The nanobody in this lesson covers a patch of strands and loops, edged by helix, on an Immunity protein 40 domain-containing protein from Bacteroidales. The patch offers tyrosine rings, acidic side chains and some hydrophobic surface.

The target's sequence is MKKYYSLMELGIDAYAFPKQQALIIISKLKEKYVPILGGDVYCLNNRLITDSYDSWYCNLEAGETQQHFVERSCLVAKKYIENYPENDIVKKLFSIVTETDIFKYIE

The starting nanobody's sequence is EVQLVESGGGVVQPGGSLRLSCAASGFTISDYPMYWYRQAAGIERELIAAILRFARIRYVDSVKGRFTISRDNSENTMYLQMNSLRAEDTGLYYCARGSPDSGIVSYRPEYFDSWGQGTLVTVSS

Here is the predicted structure of the unmutated complex.
Amino acid sequence: MKKYYSLMELGIDAYAFPKQQALIIISKLKEKYVPILGGDVYCLNNRLITDSYDSWYCNLEAGETQQHFVERSCLVAKKYIENYPENDIVKKLFSIVTETDIFKYIE
Amino acid sequence: EVQLVESGGGVVQPGGSLRLSCAASGFTISDYPMYWYRQAAGIERELIAAILRFARIRYVDSVKGRFTISRDNSENTMYLQMNSLRAEDTGLYYCARGSPDSGIVSYRPEYFDSWGQGTLVTVSS
């Protein structure tokens, strides 16, 4: 599998990542104090990408510090992705939504 | 209390247009993922469009290029502009709010906590 996939064939100007690469990106975002606002799930069957329409989000809570929000939002994203069901036939891809452009973390 | 009220349905000829509204009260519409569903007679509700957190928009293939989802935060209202309508678009159209908690959200109906009553769209010649 590639490290990342373009979503342009779905008309989305973004990238999606296999589970292991998405977890690496989350770790890098946490290290750089970048909160994860949410993400979307896609299906990869052979070479075809389709939308699963599943997503998650994480909102800043009242009184929450920025540091705590970064920690919590990265943990929510990590748990969501780790626990998302997949099988050997239909793999899943995850996009990750941040306020800043995610592209700089996908080397 | 959370309420969603759909309006704008009606009778229209094939190729015509309608604009549906989903007026929300009891919460701020931009804080939640919001969805449009439709239900034809004898069929389960089907997702047609979503406006997710941070204005990320999704459409199912059958409506791409014909329908446009949007929202007006000052009116606390979501819209569905439907163009090039077809007979198969006939049905009861619902709006729904995603889960109120940060975390896991799915488009599947069992994860939604609030639904409107629906507005009927009939496409017939």

All structures and effects described here come from computation, and none from experiment. Residues are numbered sequentially along each chain, without an antibody scheme.

At the start, the binder's CDR2 loop lies over target L37, D40, D51 and V97, while CDR3 runs along the target from Y53 to N59. CDR1 touches target Y57, and the framework meets target Y53. Each mutant is made from, and compared with, the best design so far, called the parent. Every swap is in the binder.

Should we expect P33→I + R58→H + R108→Y to leave binding intact, or change it? Change it, and the prediction is far worse. In the parent, P33 of CDR1 rests against target Y57, R58 of CDR2 forms salt bridges with target D40 and D51, and R108 of CDR3 has no lasting contact. The mutant cannot be placed reliably on the target. Histidine, shorter and mostly uncharged, would probably lose the bridges, but the three swaps cannot be separated.

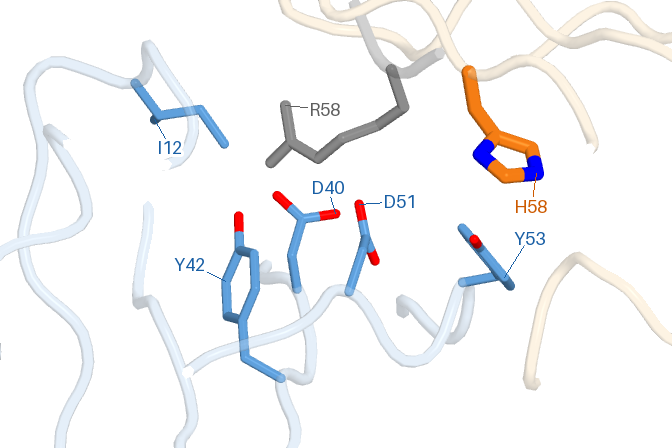
R58→H is shown near target D40, Y42, D51 and Y53, with the old side chain gray, the new one orange and target residues blue. These views use one predicted model apiece and draw its polar contacts as dashes; some don't hold up in repeat predictions, and the text doesn't count them.

Someone claims that P100→F + I104→F + Y107→M improves on the parent; do you agree? The prediction disagrees: it binds worse. In the parent's CDR3, P100 grazes target Y57, I104 lies against target Y80, and Y107 against target Y53. No trustworthy arrangement emerges for the mutant, so contacts cannot tell us whether the added rings or the lost tyrosine matter more.

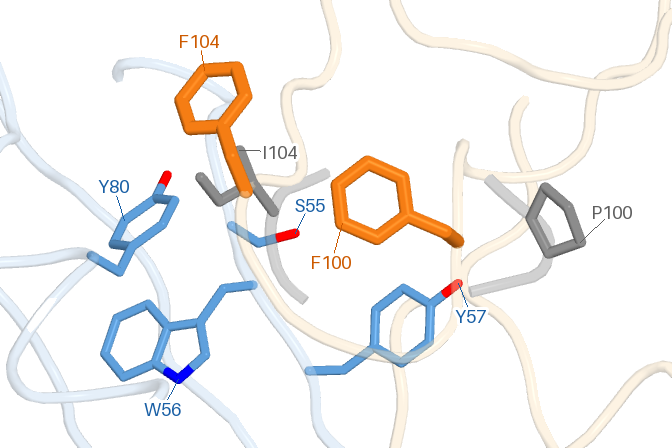
I104→F and P100→F appear with target S55, W56, Y57 and Y80.

Is predicted binding worse or better with S102→W? Neither; it is about the same. This CDR3 serine touches target C58 and hydrogen-bonds to the backbone of target N59, whereas tryptophan reaches target V76 and K79. Binder I104 picks up target Y84 and P85, but binder S99 and V105 lose contacts with target Y57. The gains and losses seem to cancel, and the parent stays.

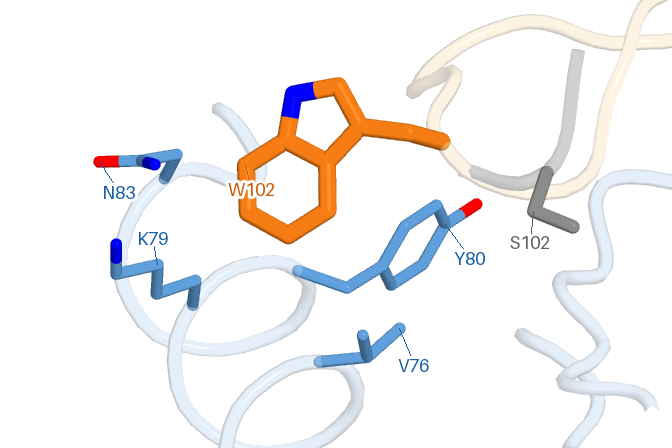
S102→W is shown with target V76, K79, Y80 and N83, the old binder laid onto the new pose.

Is R53→I + I104→G + Y107→M expected to bind more tightly or more loosely than the parent? More loosely. The parent's R53, in CDR2, leans on target Y57 and hydrogen-bonds to target N59. An isoleucine side chain cannot make that bond, glycine has no side chain to offer target Y80, and methionine offers target Y53 no ring. Any of these could contribute, though the mutant's position is too uncertain to say.

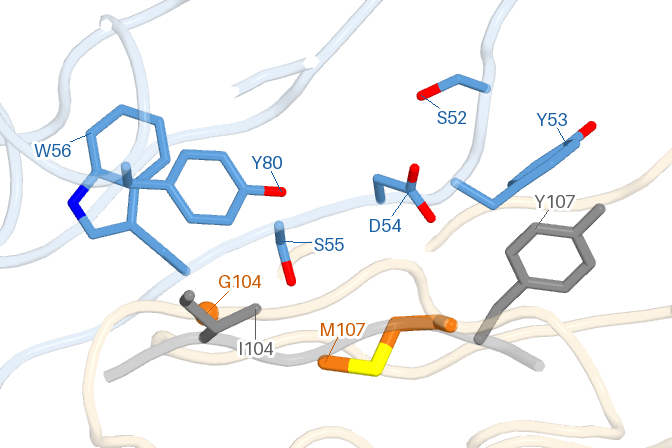
Y107→M and I104→G appear with target S52 through W56 and Y80.

Will F54→M + Y59→M preserve predicted binding, or alter it? Preserve it, more or less. Methionine at CDR2 position 54 covers target L37 and V97 as phenylalanine does, suggesting that another sizeable hydrophobic group can serve. Binder position 59 loses its backbone hydrogen bond to target Y53, while binder Y32 gains contact with target Y57 and binder R53 bonds to the backbone of target C58. Neither swap is kept.

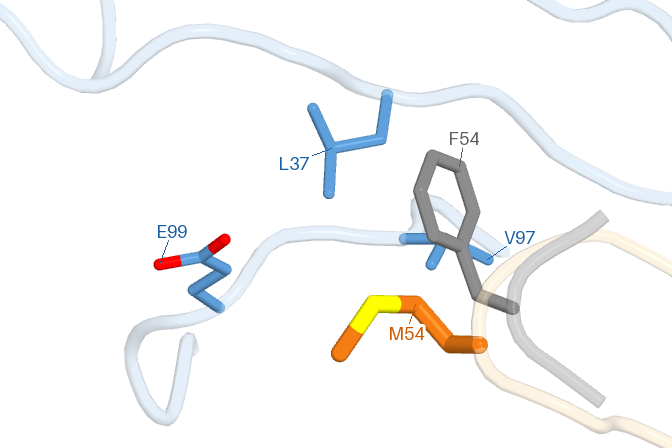
F54→M is shown with target L37, V97 and E99.

Would you accept that P33→A + F54→H makes a better binder? The modelled binding is worse. Alanine offers less surface than proline to target Y57, and histidine brings polarity where phenylalanine meets the nonpolar target L37 and V97. Both are plausible costs, but the mutant has no dependable structure on the target to confirm either.

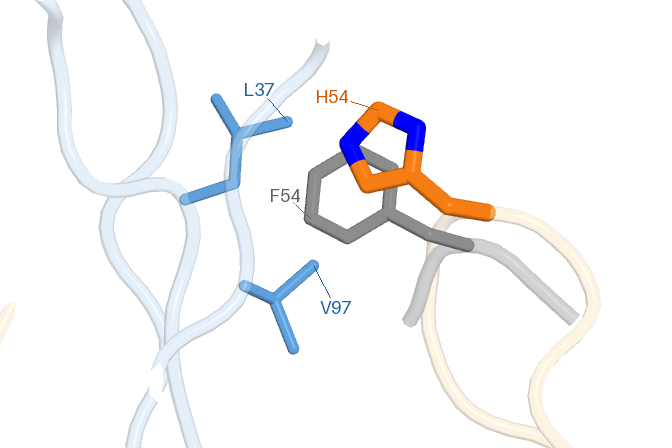
F54→H appears beside target L37 and V97.

Does S106→T help or hurt? Neither, as predicted binding hardly moves. The CDR3 serine hydrogen-bonds to target D54, while threonine only brushes target D54 and S55. That bond apparently contributes little, perhaps because water can replace it.

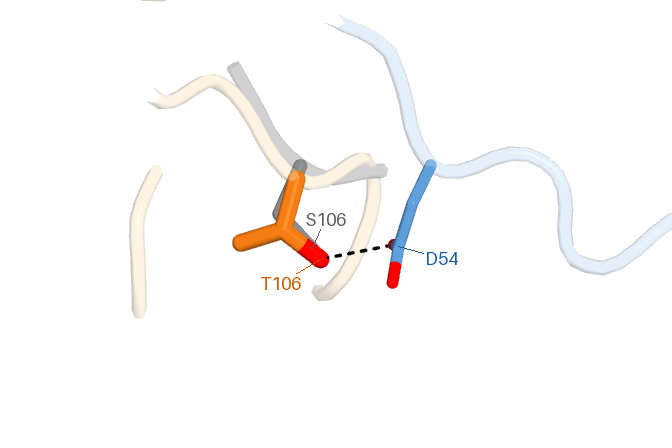
S106→T is shown beside target D54.

Is R53→P + D101→E a tighter or a looser binder? Neither; its computed affinity roughly matches the parent's. Proline keeps the contact with target Y57 and gives up arginine's hydrogen bond to target N59. In CDR3, glutamate preserves aspartate's backbone hydrogen bond to target Y57. Binder R56 gains a bond to the backbone of target W56, and binder V105 meets target S55, which may offset the loss. The parent is retained.

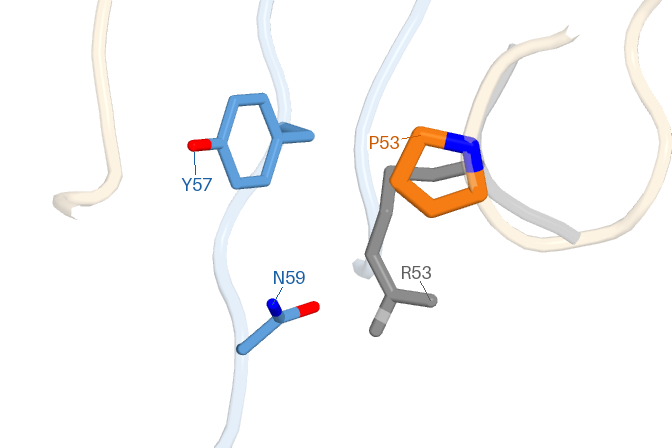
R53→P appears with target Y57 and N59.

Should D31→M leave binding as it is, or shift it? The prediction leaves it about as it is. The CDR1 aspartate only skims target Y57 and N59. With methionine, this position settles against target N59 and makes a backbone hydrogen bond to it. The added contacts bring no clear benefit, for reasons they do not reveal, and the swap is dropped.

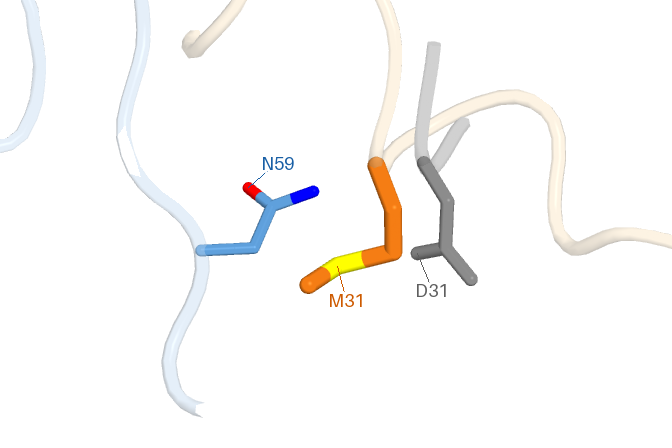
D31→M is shown next to target N59.

Suppose we claim that L52→M + R53→P beats the parent; agree or disagree? Agree: it is predicted to bind far better, and it becomes the parent. In CDR2, L52 scarcely reaches target D40 and S55, whereas methionine fits against target S55 and Y57. Proline again keeps target Y57 and loses the bond to target N59. Binder F54 now also covers target G38, G39 and Y57, although binder R58 loses its hydrogen bond to target Y42.

A flexible methionine beside a rigid proline may seat the loop more snugly. Since R53→P makes little difference alongside D101→E, the methionine or the pairing is the likely source, but L52→M is not tested alone.

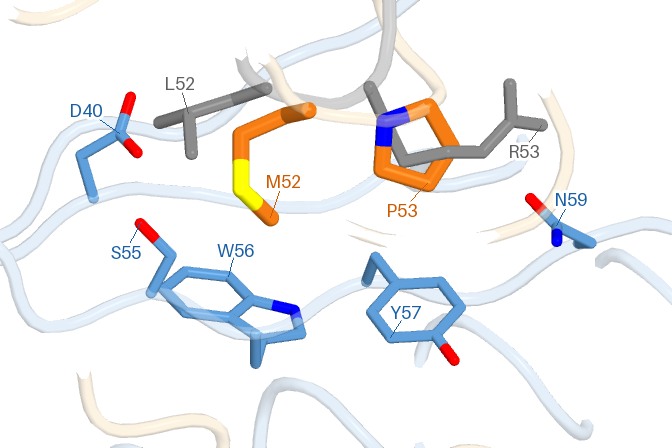
L52→M + R53→P appears with target D40, S55, W56, Y57 and N59.

Is binding expected to be worse or better with S106→N? Neither; it is essentially unchanged. In this parent, S106 makes only glancing contact with target D54, and asparagine does the same. Together with the threonine result, this suggests a position that accepts several small polar residues. Serine stays.

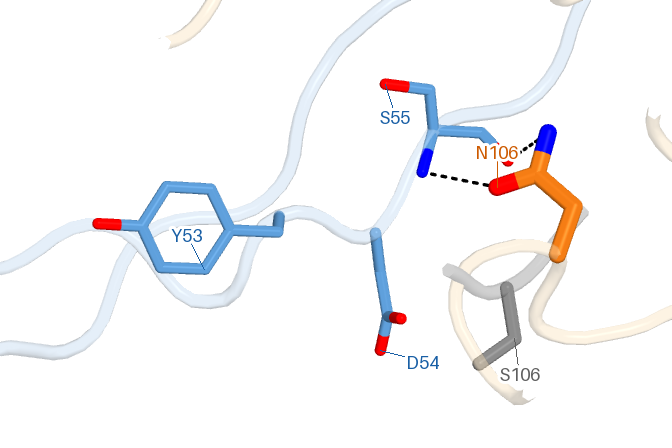
S106→N is shown with target Y53, D54 and S55.

Does Y107→L tighten or loosen the predicted hold? It loosens it. Both side chains sit against target Y53, and the mutant even adds a backbone hydrogen bond between binder G103 and target Y57, plus contact between binder V105 and target S55. The contacts alone therefore do not explain the decline. One inference is that a broad aromatic ring suits the target's tyrosine better than an aliphatic chain, which also fits the mutants carrying Y107→M.

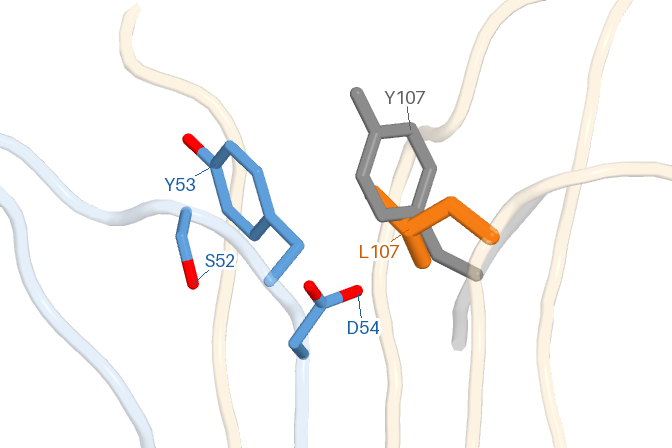
Y107→L appears with target S52, Y53 and D54.

Would you expect binding to stay the same with F54→S + R56→K + S99→M, or to change? It is predicted to change greatly, for the worse. The parent's F54 spreads across target L37 through D40, Y57 and V97. Its R56 forms a salt bridge with target D40 and a hydrogen bond with target Y42, and its S99, in CDR3, has a backbone hydrogen bond to target Y57. The mutant finds no convincing placement. Serine could hardly fill the ring's space, but the other swaps may share the blame.

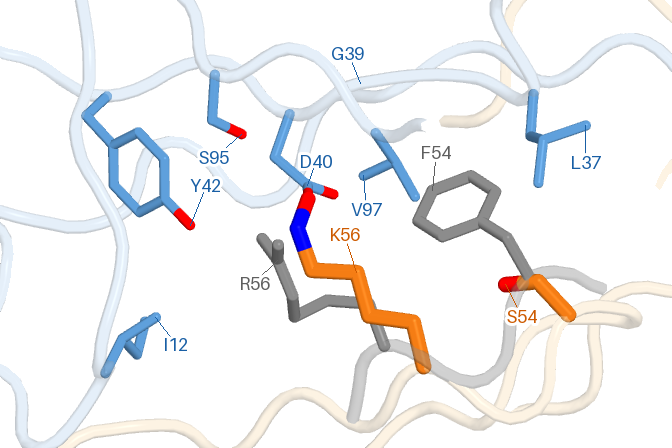
F54→S and R56→K are shown with target residues including L37, G39, D40, Y42 and V97.

Is it fair to call R58→I an improvement on the parent? No, its computed binding is far worse. The arginine lies against target D40, D51 and Y53, forms salt bridges with both aspartates, and hydrogen-bonds to target S55 and the backbone of target D54. With isoleucine, no reliable complex is found. This lone swap isolates position 58, and suggests that the acidic site needs a long, positively charged hydrogen-bond donor. The earlier mutant with histidine here fits that reading.

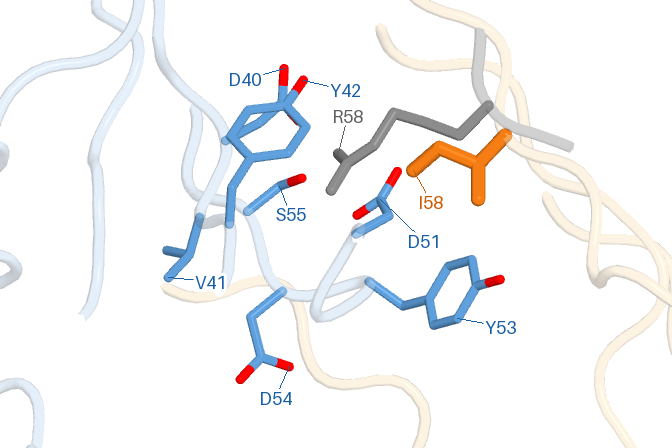
R58→I appears with target residues including D40, D51, Y53, D54 and S55.

Is modelled binding worse or better with F54→Y? Better, and this mutant becomes the parent. Tyrosine keeps the ring's contacts with target L37 through D40, Y57 and V97, and adds hydrogen bonds to target D40 and the backbone of target G39. Elsewhere, binder R56 gains target I12 and binder M52 loses target Y57. The hydroxyl is the only chemical difference, so it probably helps by finding polar partners without sacrificing hydrophobic contact.

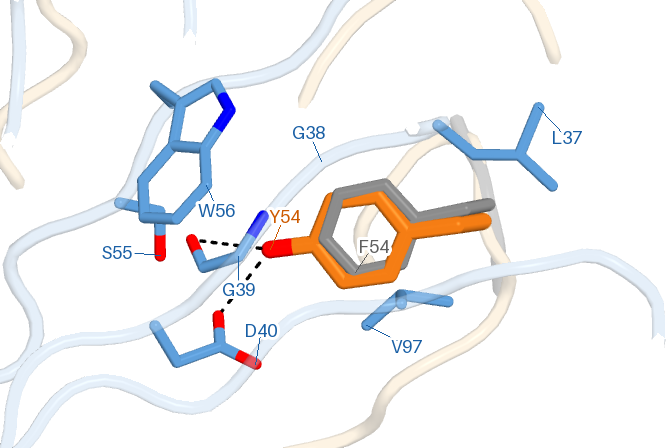
F54→Y is shown with target L37 through D40, S55, W56 and V97.

Against this parent, is P100→G + S102→T + Y107→M tighter or looser? Looser, by prediction. Glycine turns proline's faint touch on target Y57 into a backbone hydrogen bond. Threonine reaches target C58 and V76, where this parent's serine has no steady partner, and methionine still meets target Y53. These contacts do not account for the loss. Removing the ring of binder Y107 is a reasonable suspect, given the leucine result, but it is not isolated here.

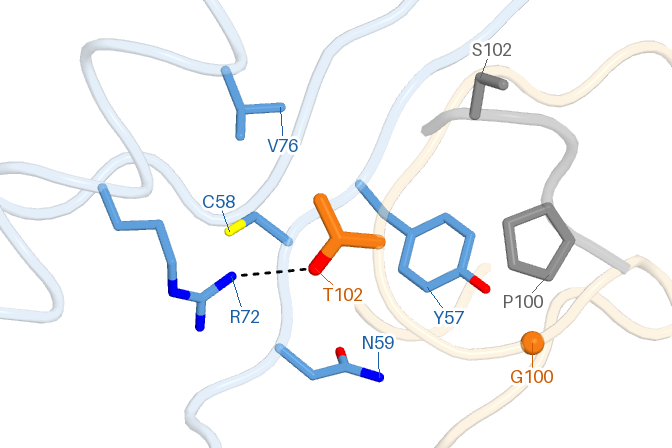
S102→T and P100→G appear with target Y57, C58, N59, R72 and V76, the old binder laid onto the new pose.

Should we expect A55→G + S102→T + G103→S to leave binding intact, or change it? The prediction changes for the better, and all three swaps are carried forward. CDR2 position 55 has no stable contact before or after. In CDR3, threonine now rests on target Y57, while position 103 goes from brushing target W56, V76 and Y80 to brushing only Y80. Binder Y54 gains a hydrogen bond to target S55, and binder R56 leaves target I12 and S95 to lie against target D40. The loops may be settling differently, but no single swap can take the credit.

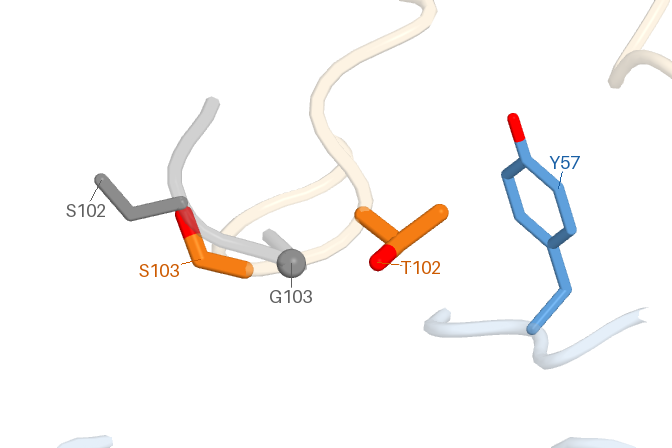
S102→T and G103→S are shown with target Y57, the old binder laid onto the new pose.

That mutant is the best design overall. It carries L52→M + R53→P + F54→Y + A55→G + S102→T + G103→S, has a confidently modelled interface, and is predicted to bind far better than the starting nanobody.

Its sequence is EVQLVESGGGVVQPGGSLRLSCAASGFTISDYPMYWYRQAAGIERELIAAIMPYGRIRYVDSVKGRFTISRDNSENTMYLQMNSLRAEDTGLYYCARGSPDTSIVSYRPEYFDSWGQGTLVTVSS

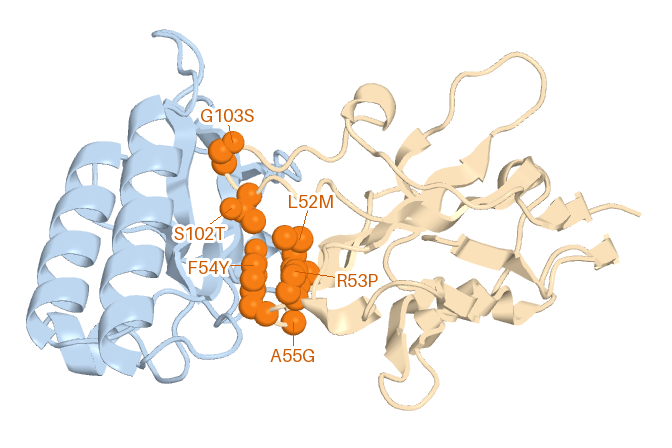
The whole final complex is shown with the target pale blue, the binder pale orange and the side chains that differ from the start as orange spheres.

For this target, the predictions favor an interface anchored by CDR2. They favor arginine at binder position 58, between target D40 and D51, and a large side chain at binder position 54 over target L37 and V97, with tyrosine the best tried because it apparently combines packing with hydrogen bonds. Binder M52 and P53 are favored as a pair against target S55 and Y57. In CDR3, tyrosine is preferred at position 107, facing target Y53, while T102 and S103 are supported only together with CDR2's G55.

Binder positions 31 and 106 tolerate the swaps tried, and extra contacts alone do not ensure better predicted binding. The predictions argue against removing the charge at binder position 58, replacing the ring at 107 with an aliphatic chain and, less certainly, putting serine or histidine at 54.